# A minibinder against transcription termination factor Rho

## The starting design and its footprint

The starting design is an 81-residue minibinder that lays one strand and two helices against a portion of Rho, the bacterial transcription termination factor. All structures and binding effects described here are inferred by computation; none is measured.

Target sequence: MMKTIATSIEKNYPEVKLIVLLIDERPEEVTDMRRTVKGEVVSSTFDRPSEEHTHVAELVIEKAKRMVEMGQDVVIILDGITRLSRAYNLARQRPVA

Starting design: SVEELIEDRARGFYRDPRAGILIVFLKESEGELTAEILDAFGPPEEIPASSEAELERIVMARLRRWRRYRRAFEAAERASQ

In silico complex, binder last:
């Protein structure tokens, strides 16, 4: 899913700077993504503390800001699967926002 | 959550048309796929998809729109000197 979309972006928009952010993900998925895309892959795997997850996300945003100041267009893609833990008890309440 | 943090930290930046940031959250829940799109040119969008192919099509269409808006904005600034 994410690999296909990331590679499609790189193929169709090589001038756009792509950052793939993998939070709370398995190490083998991170390795596979790094092999598949040419853009920057930033990760904080599932074995890392949650404070690292948020810190890494903040660093990616700040890096993107600097890249834009340098005149670049930046796309940040992240897998939102970890957000599902927030919905454990609310899984069927609001399936569409 | 990480998504809430990213939205909060990018809030003032992604809403500035001069900021060239597009943020795409890809979500999967019980077979349902969703793309959440954040950029400077409209409200946040959350778009459901029934397949990976549809999800990709949605993301690519929004990326194309985003690029078009940025180019239009840059052209307008050049014309205004």
């Amino acid at each position: 899913m994410m690999k296909t979309i990331a590679t499609s972006i790189e193929k169709n928009y090589p001038e756009v700077k792509l950052i793939v952010l993998l939070i709370d993900e398995r190490p083998e998925e991170v390795t596979d993504m790094r092999r598949t895309v040419k853009g920057e892959v930033v990760s904080s795997t599932f074995d890392r503390p949650s404070e690292e997850h948020t810190h890494v996300a903040e660093l990616v945003i700040e890096k993107a800001k600097r890249m834009v100041e340098m005149g670049q267009d930046v796309v940040i893609i992240l897998d939102g699967i970890t957000r599902l833990s927030r919905a454990y008890n609310l899984a069927r309440q609001r399936p569409v926002a | 959550s990480v998504e809430e943090l990213i939205e909060d930290r990018a809030r003032g930046f992604y809403r500035d048309p001069r900021a060239g940031i597009l943020i795409v959250f890809l979500k999967e829940s019980e077979g349902e796929l969703t793309a959440e799109i954040l950029d400077a040119f409209g409200p946040p969008e959350e778009i459901p998809a029934s397949s990976e192919a549809e999800l990709e099509r949605i993301v690519m269409a929004r990326l194309r729109r985003w690029r078009r808006y940025r180019r239009a904005f840059e052209a307008a600034e050049r014309a205004s000197q």

Target residues are marked as Rho's, and all others belong to the binder. The first strand pairs with Rho's Val74, Ile76 and Leu78 through backbone hydrogen bonds. The first helix reaches Rho's Glu58 and Arg83. The second lies along Rho's N-terminal helix and ends in salt bridges to Rho's Glu15 and Asp73.

Each step modifies the running best, initially this design, and is compared with it. Substitutions carry forward only where stated.

## The first strand and second helix

In step 1, aspartate in place of Leu22 and phenylalanine in place of Leu63 render the binder less sticky toward Rho, by prediction. On the strand, Asp22 keeps its backbone bonds but loses contact with Rho's Val75, a poor neighbor for a charge. On the helix, Phe63 trades Rho's Tyr13 for Val75. Either change could be responsible.

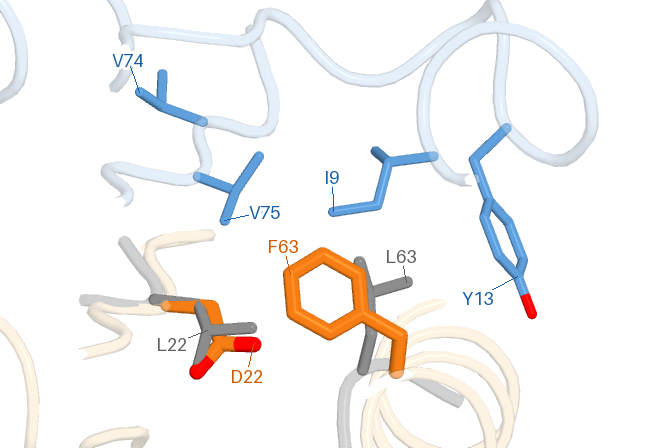
Aspartate in place of Leu22 and phenylalanine in place of Leu63 near Rho's Ile9, Tyr13 and Val75, with old side chains gray, new ones orange and Rho's residues blue. These views use one predicted model apiece and draw its polar contacts as dashes; a bond that most other predictions lack is treated as absent in the text.

When step 2 introduces methionine in place of Leu26 and lysine in place of Glu46, the computed verdict for binding is essentially no change. Flexible, nonpolar Met26 reproduces leucine's packing against Rho's Met2, Ile5 and Ile77. Position 46, on the third strand, has no stable contact with either charge.

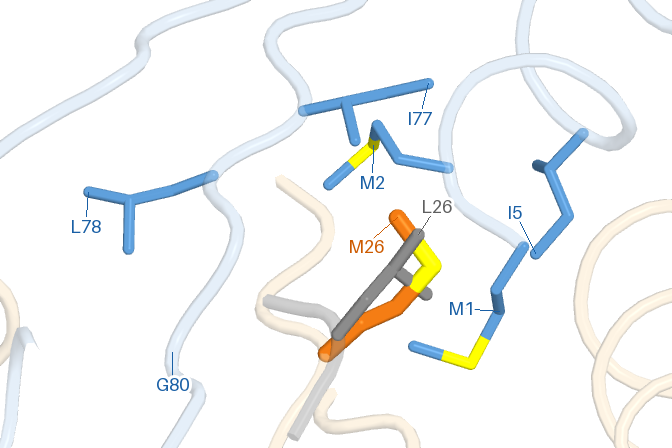
Methionine in place of Leu26, with Rho's Met2, Ile5 and Ile77.

With lysine in place of Phe25 and glycine in place of Leu26 in step 3, the binder is expected to bind less strongly. Lys25 only grazes Rho's Leu78, where phenylalanine packed. Gly26 gives up leucine's hydrophobic packing and its backbone bonds to Rho's Leu78 and Gly80, and the pose moves. Stripping this side chain plausibly loosens the strand's end.

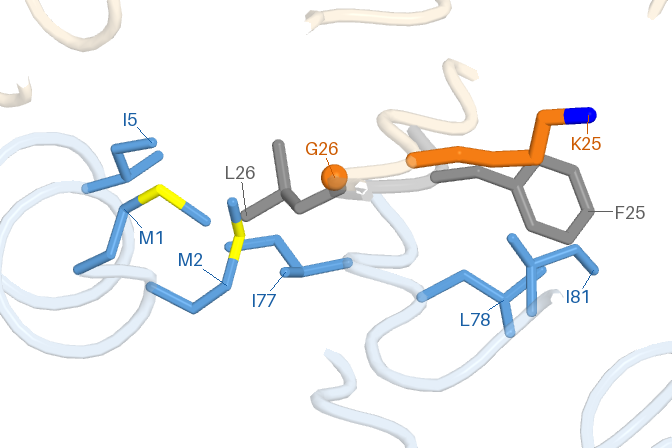
Lysine in place of Phe25 and glycine in place of Leu26, with Rho's Met2, Ile5, Ile77 and Leu78.

Step 4, aspartate in place of Trp66 with histidine in place of Arg70, is predicted to be strongly affinity-reducing. Tryptophan lay against Rho's Asp73 and Val75, and arginine formed a salt bridge with that aspartate. Neither replacement holds a contact, and the binder shifts. A new negative charge near Rho's Asp73 may compound these losses at the second helix's end.

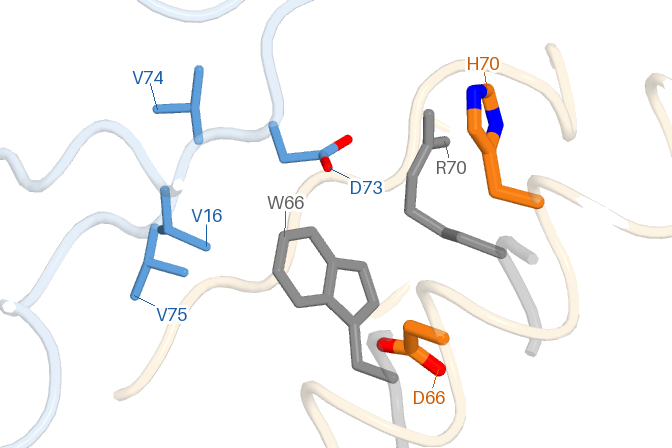
Aspartate in place of Trp66 and histidine in place of Arg70, with Rho's Asp73 and Val75.

In step 5, glutamate in place of Gly20 and methionine in place of Leu26 make the modelled binder less sticky. Glu20, just before the strand, keeps its backbone bond and adds contact with Rho's Val68. Met26 keeps its packing but loses the bond to Rho's Gly80. Because methionine was tolerated in step 2, suspicion falls on glutamate, which brings charge against a nonpolar residue and restricts the loop.

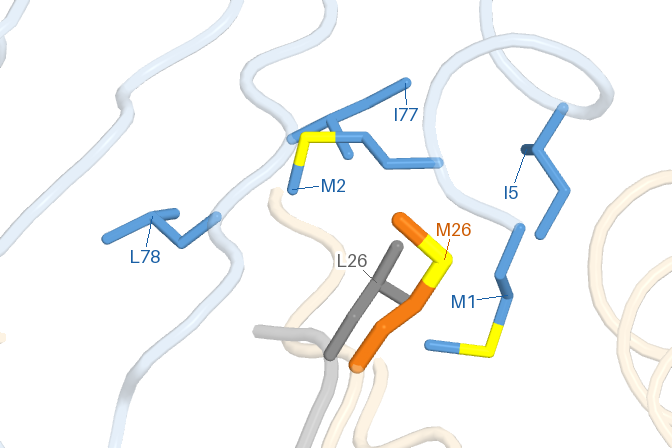
Methionine in place of Leu26, with Rho's Met2, Ile5, Ile77 and Leu78.

For step 6, lysine in place of Leu22 and isoleucine in place of Leu55, the predicted verdict is severe impairment. Lys22 retains leucine's contacts but puts a charge beside Rho's Val75. In the second helix, Ile55 keeps Rho's Ile5 and loses Rho's Met1, while the first helix changes partners. Together with step 1, this suggests that charge suits position 22 poorly, though neither step isolates it.

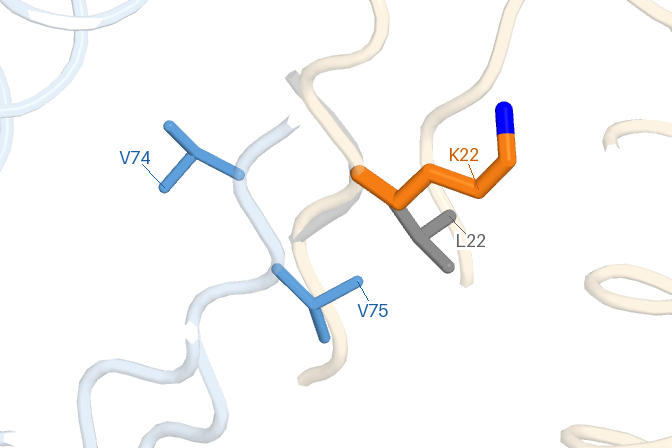
Lysine in place of Leu22, with Rho's Val74 and Val75.

## The helices and the middle of the strand

Given serine in place of Arg9 and histidine in place of Leu63 in step 7, the binder is predicted to bind far less strongly. No reliable pose emerges, so the new contacts are unknown. Serine cannot reproduce the first helix's salt bridge to Rho's Glu58, and polar histidine may fit poorly where leucine met Rho's Ile9 and Tyr13.

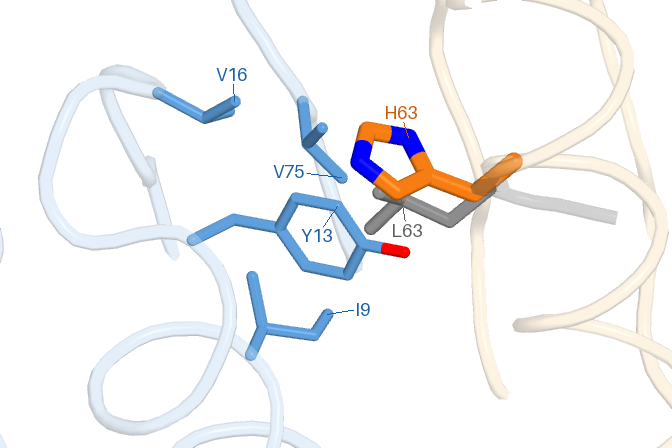
Histidine in place of Leu63, with the variant laid onto the earlier pose beside Rho's Ile9, Tyr13 and Val75.

Step 8, leucine in place of Arg9 with alanine in place of Phe25, is predicted to be affinity-enhancing. Leu9 still rests against Rho's Glu58, so the salt bridge appears dispensable. Ala25 contacts Rho's Ile81 as well as Leu78, and Leu5 moves from Rho's Thr54 to Leu84, Ser85 and Tyr88. The smaller side chains may let the first helix settle differently. Both substitutions carry forward in the new running best.

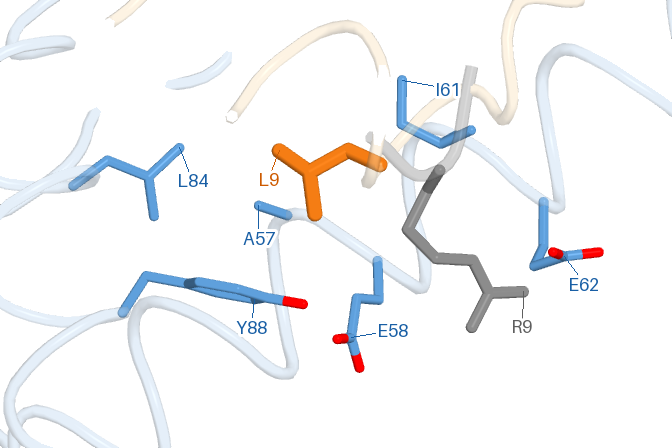
Leucine in place of Arg9, with Rho's Ala57, Glu58 and Ile61.

In step 9, glycine in place of Ala25 and glutamine in place of Lys27 leave the binder far less sticky in the calculation. Gly25 scarcely reaches Rho's Leu78 and Ile81, while Gln27 stays as peripheral as lysine. The pose shifts, and Leu5 leaves Rho's Leu84 and Ser85. Losing alanine's methyl group and loosening the strand backbone is a plausible cause.

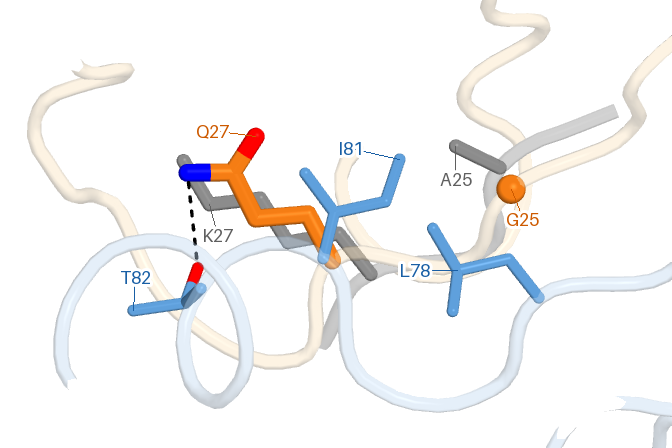
Glycine in place of Ala25 and glutamine in place of Lys27, with Rho's Leu78, Ile81 and Thr82.

If isoleucine in place of Leu22 and lysine in place of Ala25 are introduced, as in step 10, the computed verdict is little change. Ile22 preserves the backbone bonds and nonpolar contact with Rho's Val75. Lys25 loses Rho's Ile81 but packs against Leu78, presumably through its aliphatic stem. This tolerance points toward Gly26 as the liability in step 3.

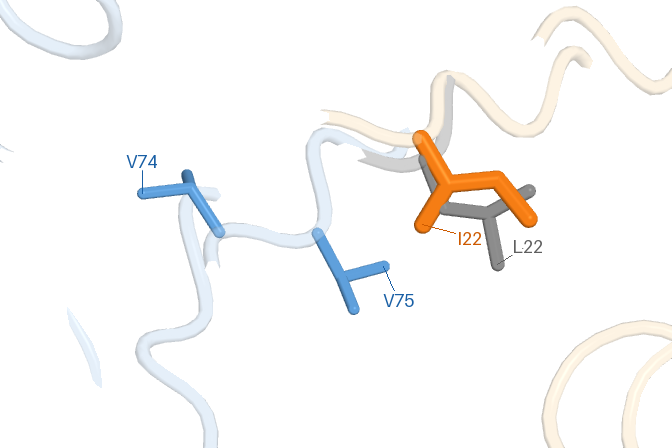
Isoleucine in place of Leu22, with Rho's Val74 and Val75.

With proline in place of Ala25 and arginine in place of Lys27 in step 11, the binder should bind about as strongly, according to the model. Pro25 keeps Rho's Leu78 but loses Ile81, against which Arg27 now packs. Position 25 thus seems to accept quite different side chains.

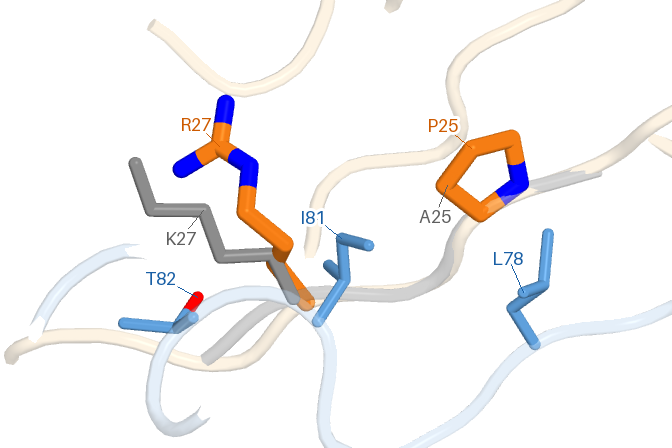
Proline in place of Ala25 and arginine in place of Lys27, with Rho's Leu78, Ile81 and Thr82.

Step 12, methionine in place of Val24 with asparagine in place of Lys27, is computed to be roughly affinity-neutral. Met24 maintains the strand pairing and reaches Rho's Ile77. Asn27 gains contact with Rho's Ile81 and a hydrogen bond to Thr82, while Arg67 loses packing against Rho's Asp73. The added contacts bring no evident benefit.

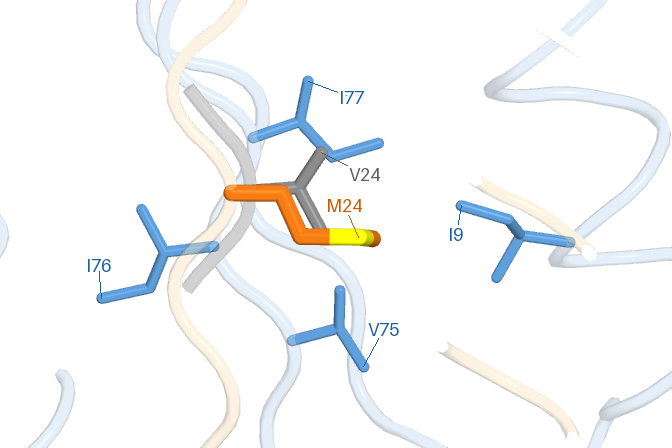
Methionine in place of Val24, with Rho's Ile76 and Ile77.

## The strand's flanks and the interface rim

In step 13, leucine in place of Ile21 and tyrosine in place of Arg71 render the binder neither more nor less sticky, by prediction. Leu21 sits more snugly against Rho's Ala64, Val74 and Ile76. At the second helix's end, Tyr71 hydrogen-bonds to Rho's Glu15, which arginine only brushed. Both look chemically suitable, and the contacts do not explain why nothing is gained.

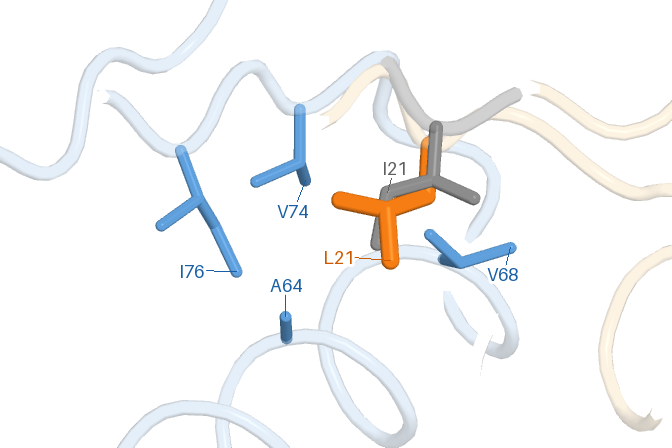
Leucine in place of Ile21, with Rho's Ala64, Val74 and Ile76.

For step 14, glutamine in place of Leu5 and alanine in place of Val24, the modelled verdict is severe impairment. Gln5 exchanges the first helix's packing against Rho's Leu84, Ser85 and Tyr88 for a hydrogen bond to Arg92. Ala24 keeps its backbone bonds but is smaller and favors strands less than valine. Lost packing or a less stable strand could account for the result.

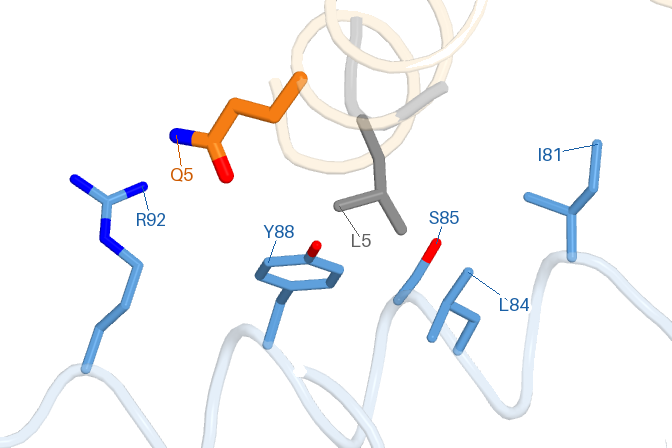
Glutamine in place of Leu5, with Rho's Leu84, Ser85, Tyr88 and Arg92.

Edited with glutamine in place of Ile6 and tryptophan in place of Leu55 in step 15, the binder is expected to bind less strongly. Polar Gln6 loses the first helix's contact with Rho's Ile81. Trp55 adds Rho's Ile5 to Met1, but the pose moves and Leu5 leaves Rho's Leu84 and Ser85. The bulky ring may contribute to that displacement.

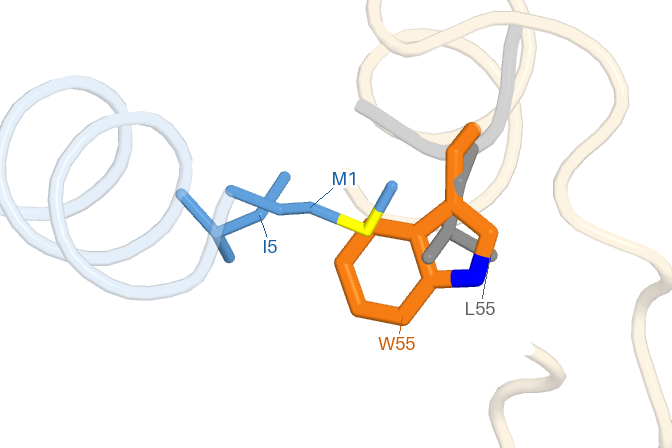
Tryptophan in place of Leu55, with Rho's Met1 and Ile5.

Step 16, aspartate in place of Glu28 with tyrosine in place of Leu38, is predicted to be affinity-enhancing. Neither original residue had a stable contact. Asp28, ending the first strand, now skims Rho's Gly80, Ile81 and Thr82, and Tyr38, on the second strand, skims Rho's Ser85.

Such light contacts hardly explain the gain, which more likely reflects a changed pose. The strand pairing slips by one residue, so that Ile21, Ile23, Ala25 and Lys27 supply the backbone bonds along Rho's strand, and Leu5 disengages. Both substitutions carry forward in the new running best.

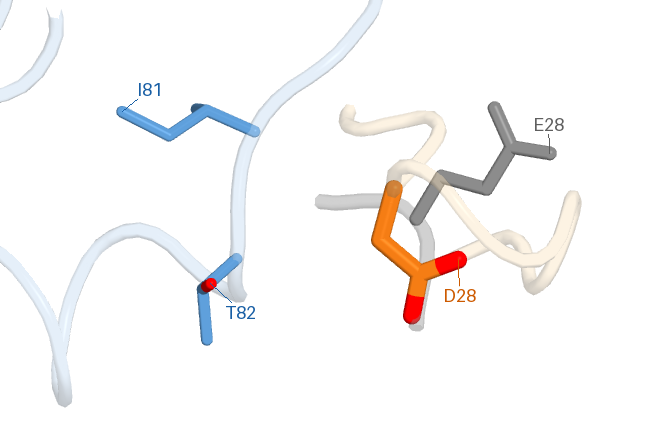
Aspartate in place of Glu28, with the old binder laid onto the new pose beside Rho's Ile81 and Thr82.

In step 17, isoleucine in place of Val24 and glutamate in place of Ser29 leave the modelled binder about as sticky as before. Ile24, also branched and nonpolar, keeps Rho's Ile76 and trades Leu84 for Leu78. In the following loop, Glu29, like serine, makes only glancing contact near Rho's Gly80.

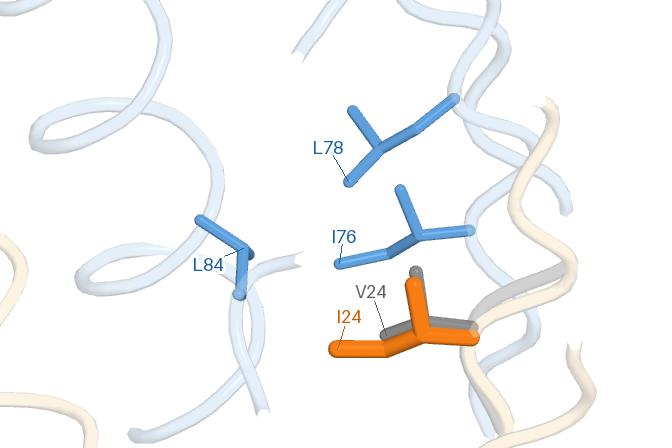
Isoleucine in place of Val24, with Rho's Ile76, Leu78 and Leu84.

When step 18 introduces serine in place of Leu5 and isoleucine in place of Val24, the computed verdict is essentially no change. Ile24 makes the same exchange as before, and Ser5 merely brushes Rho's Ile61 and Glu62. Leu5 has no stable contact in the running best, which may explain why a polar replacement is tolerated here, unlike in step 14.

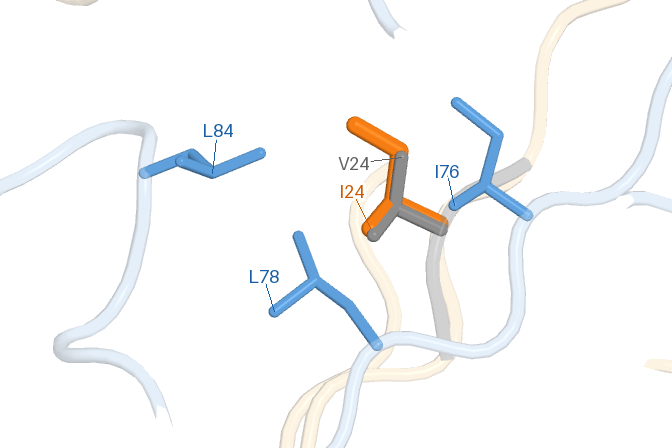
Isoleucine in place of Val24, again with Rho's Ile76, Leu78 and Leu84.

With leucine in place of Gly12 and glutamate in place of Ser29 in step 19, the binder is predicted to bind less strongly. Leu12 gives the first helix a new contact with Rho's Lys65, while Glu29 stays marginal. The pose shifts, and Gly20's backbone bond returns from Rho's Val68 to Val74, suggesting the earlier pairing. Since Glu29 was tolerated in step 17, the added bulk at position 12 is the likelier cause.

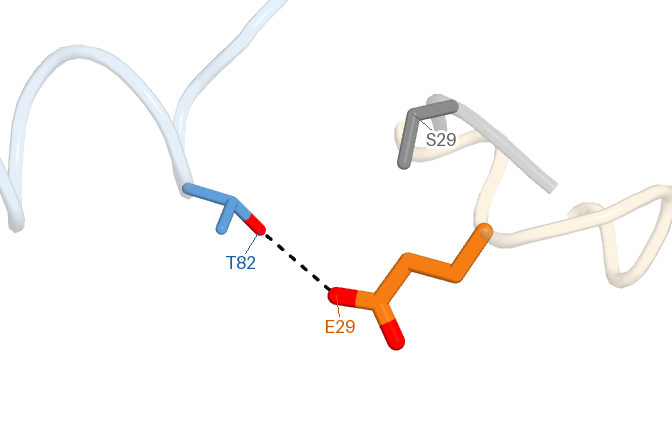
Glutamate in place of Ser29, with the old binder laid onto the new pose beside Rho's Thr82.

## The whole interface

The best design overall comes from step 16 and carries Leu9, Ala25, Asp28 and Tyr38. Its modelled interface is confident, and its predicted binding is far better than the starting design's.

Final design: SVEELIEDLARGFYRDPRAGILIVALKDSEGELTAEIYDAFGPPEEIPASSEAELERIVMARLRRWRRYRRAFEAAERASQ

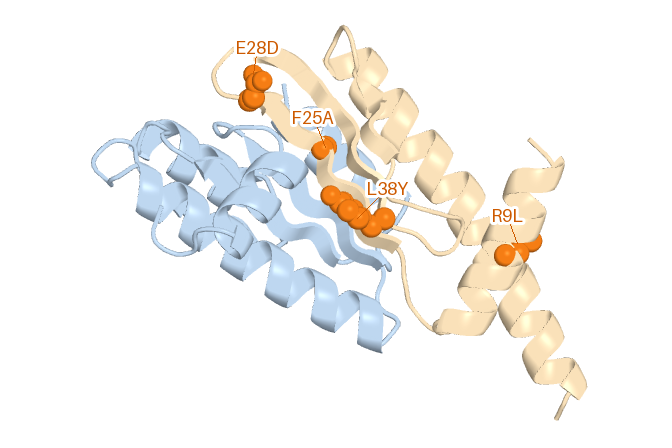
The final complex, with Rho pale blue, the binder pale orange and side chains that differ from the start as orange spheres.

The predictions favor a binder strand that pairs with Rho's Val74, Ile76 and Leu78 through positions 21, 23, 25 and 27. Between these, they favor nonpolar side chains at 22, 24 and 26, which in the final pose cover Rho's Val74, Ile76, Leu78, Ile81 and Leu84.

Along the second helix, they favor keeping Leu55, Met60 and Leu63 against Rho's Ile5, Ile9 and Tyr13. Trp66 and Arg70 engage Rho's Asp73, and Arg67 supplies a positive partner for Rho's Glu15. On the opposite flank, Glu36 and Glu46 offer polar contacts to the stretch from Rho's Arg83 to Ser85.

The predictions disfavor designs with charge at 20 or 22, glycine at 25 or 26, alanine at 24, bulk at 12, or replacements for Leu55, Leu63 or the Trp66 and Arg70 pair. These cautions come from paired substitutions, mostly in earlier poses, so each is an inference. Overall, the predictions favor a well-seated strand and second helix over extra contacts at the rim.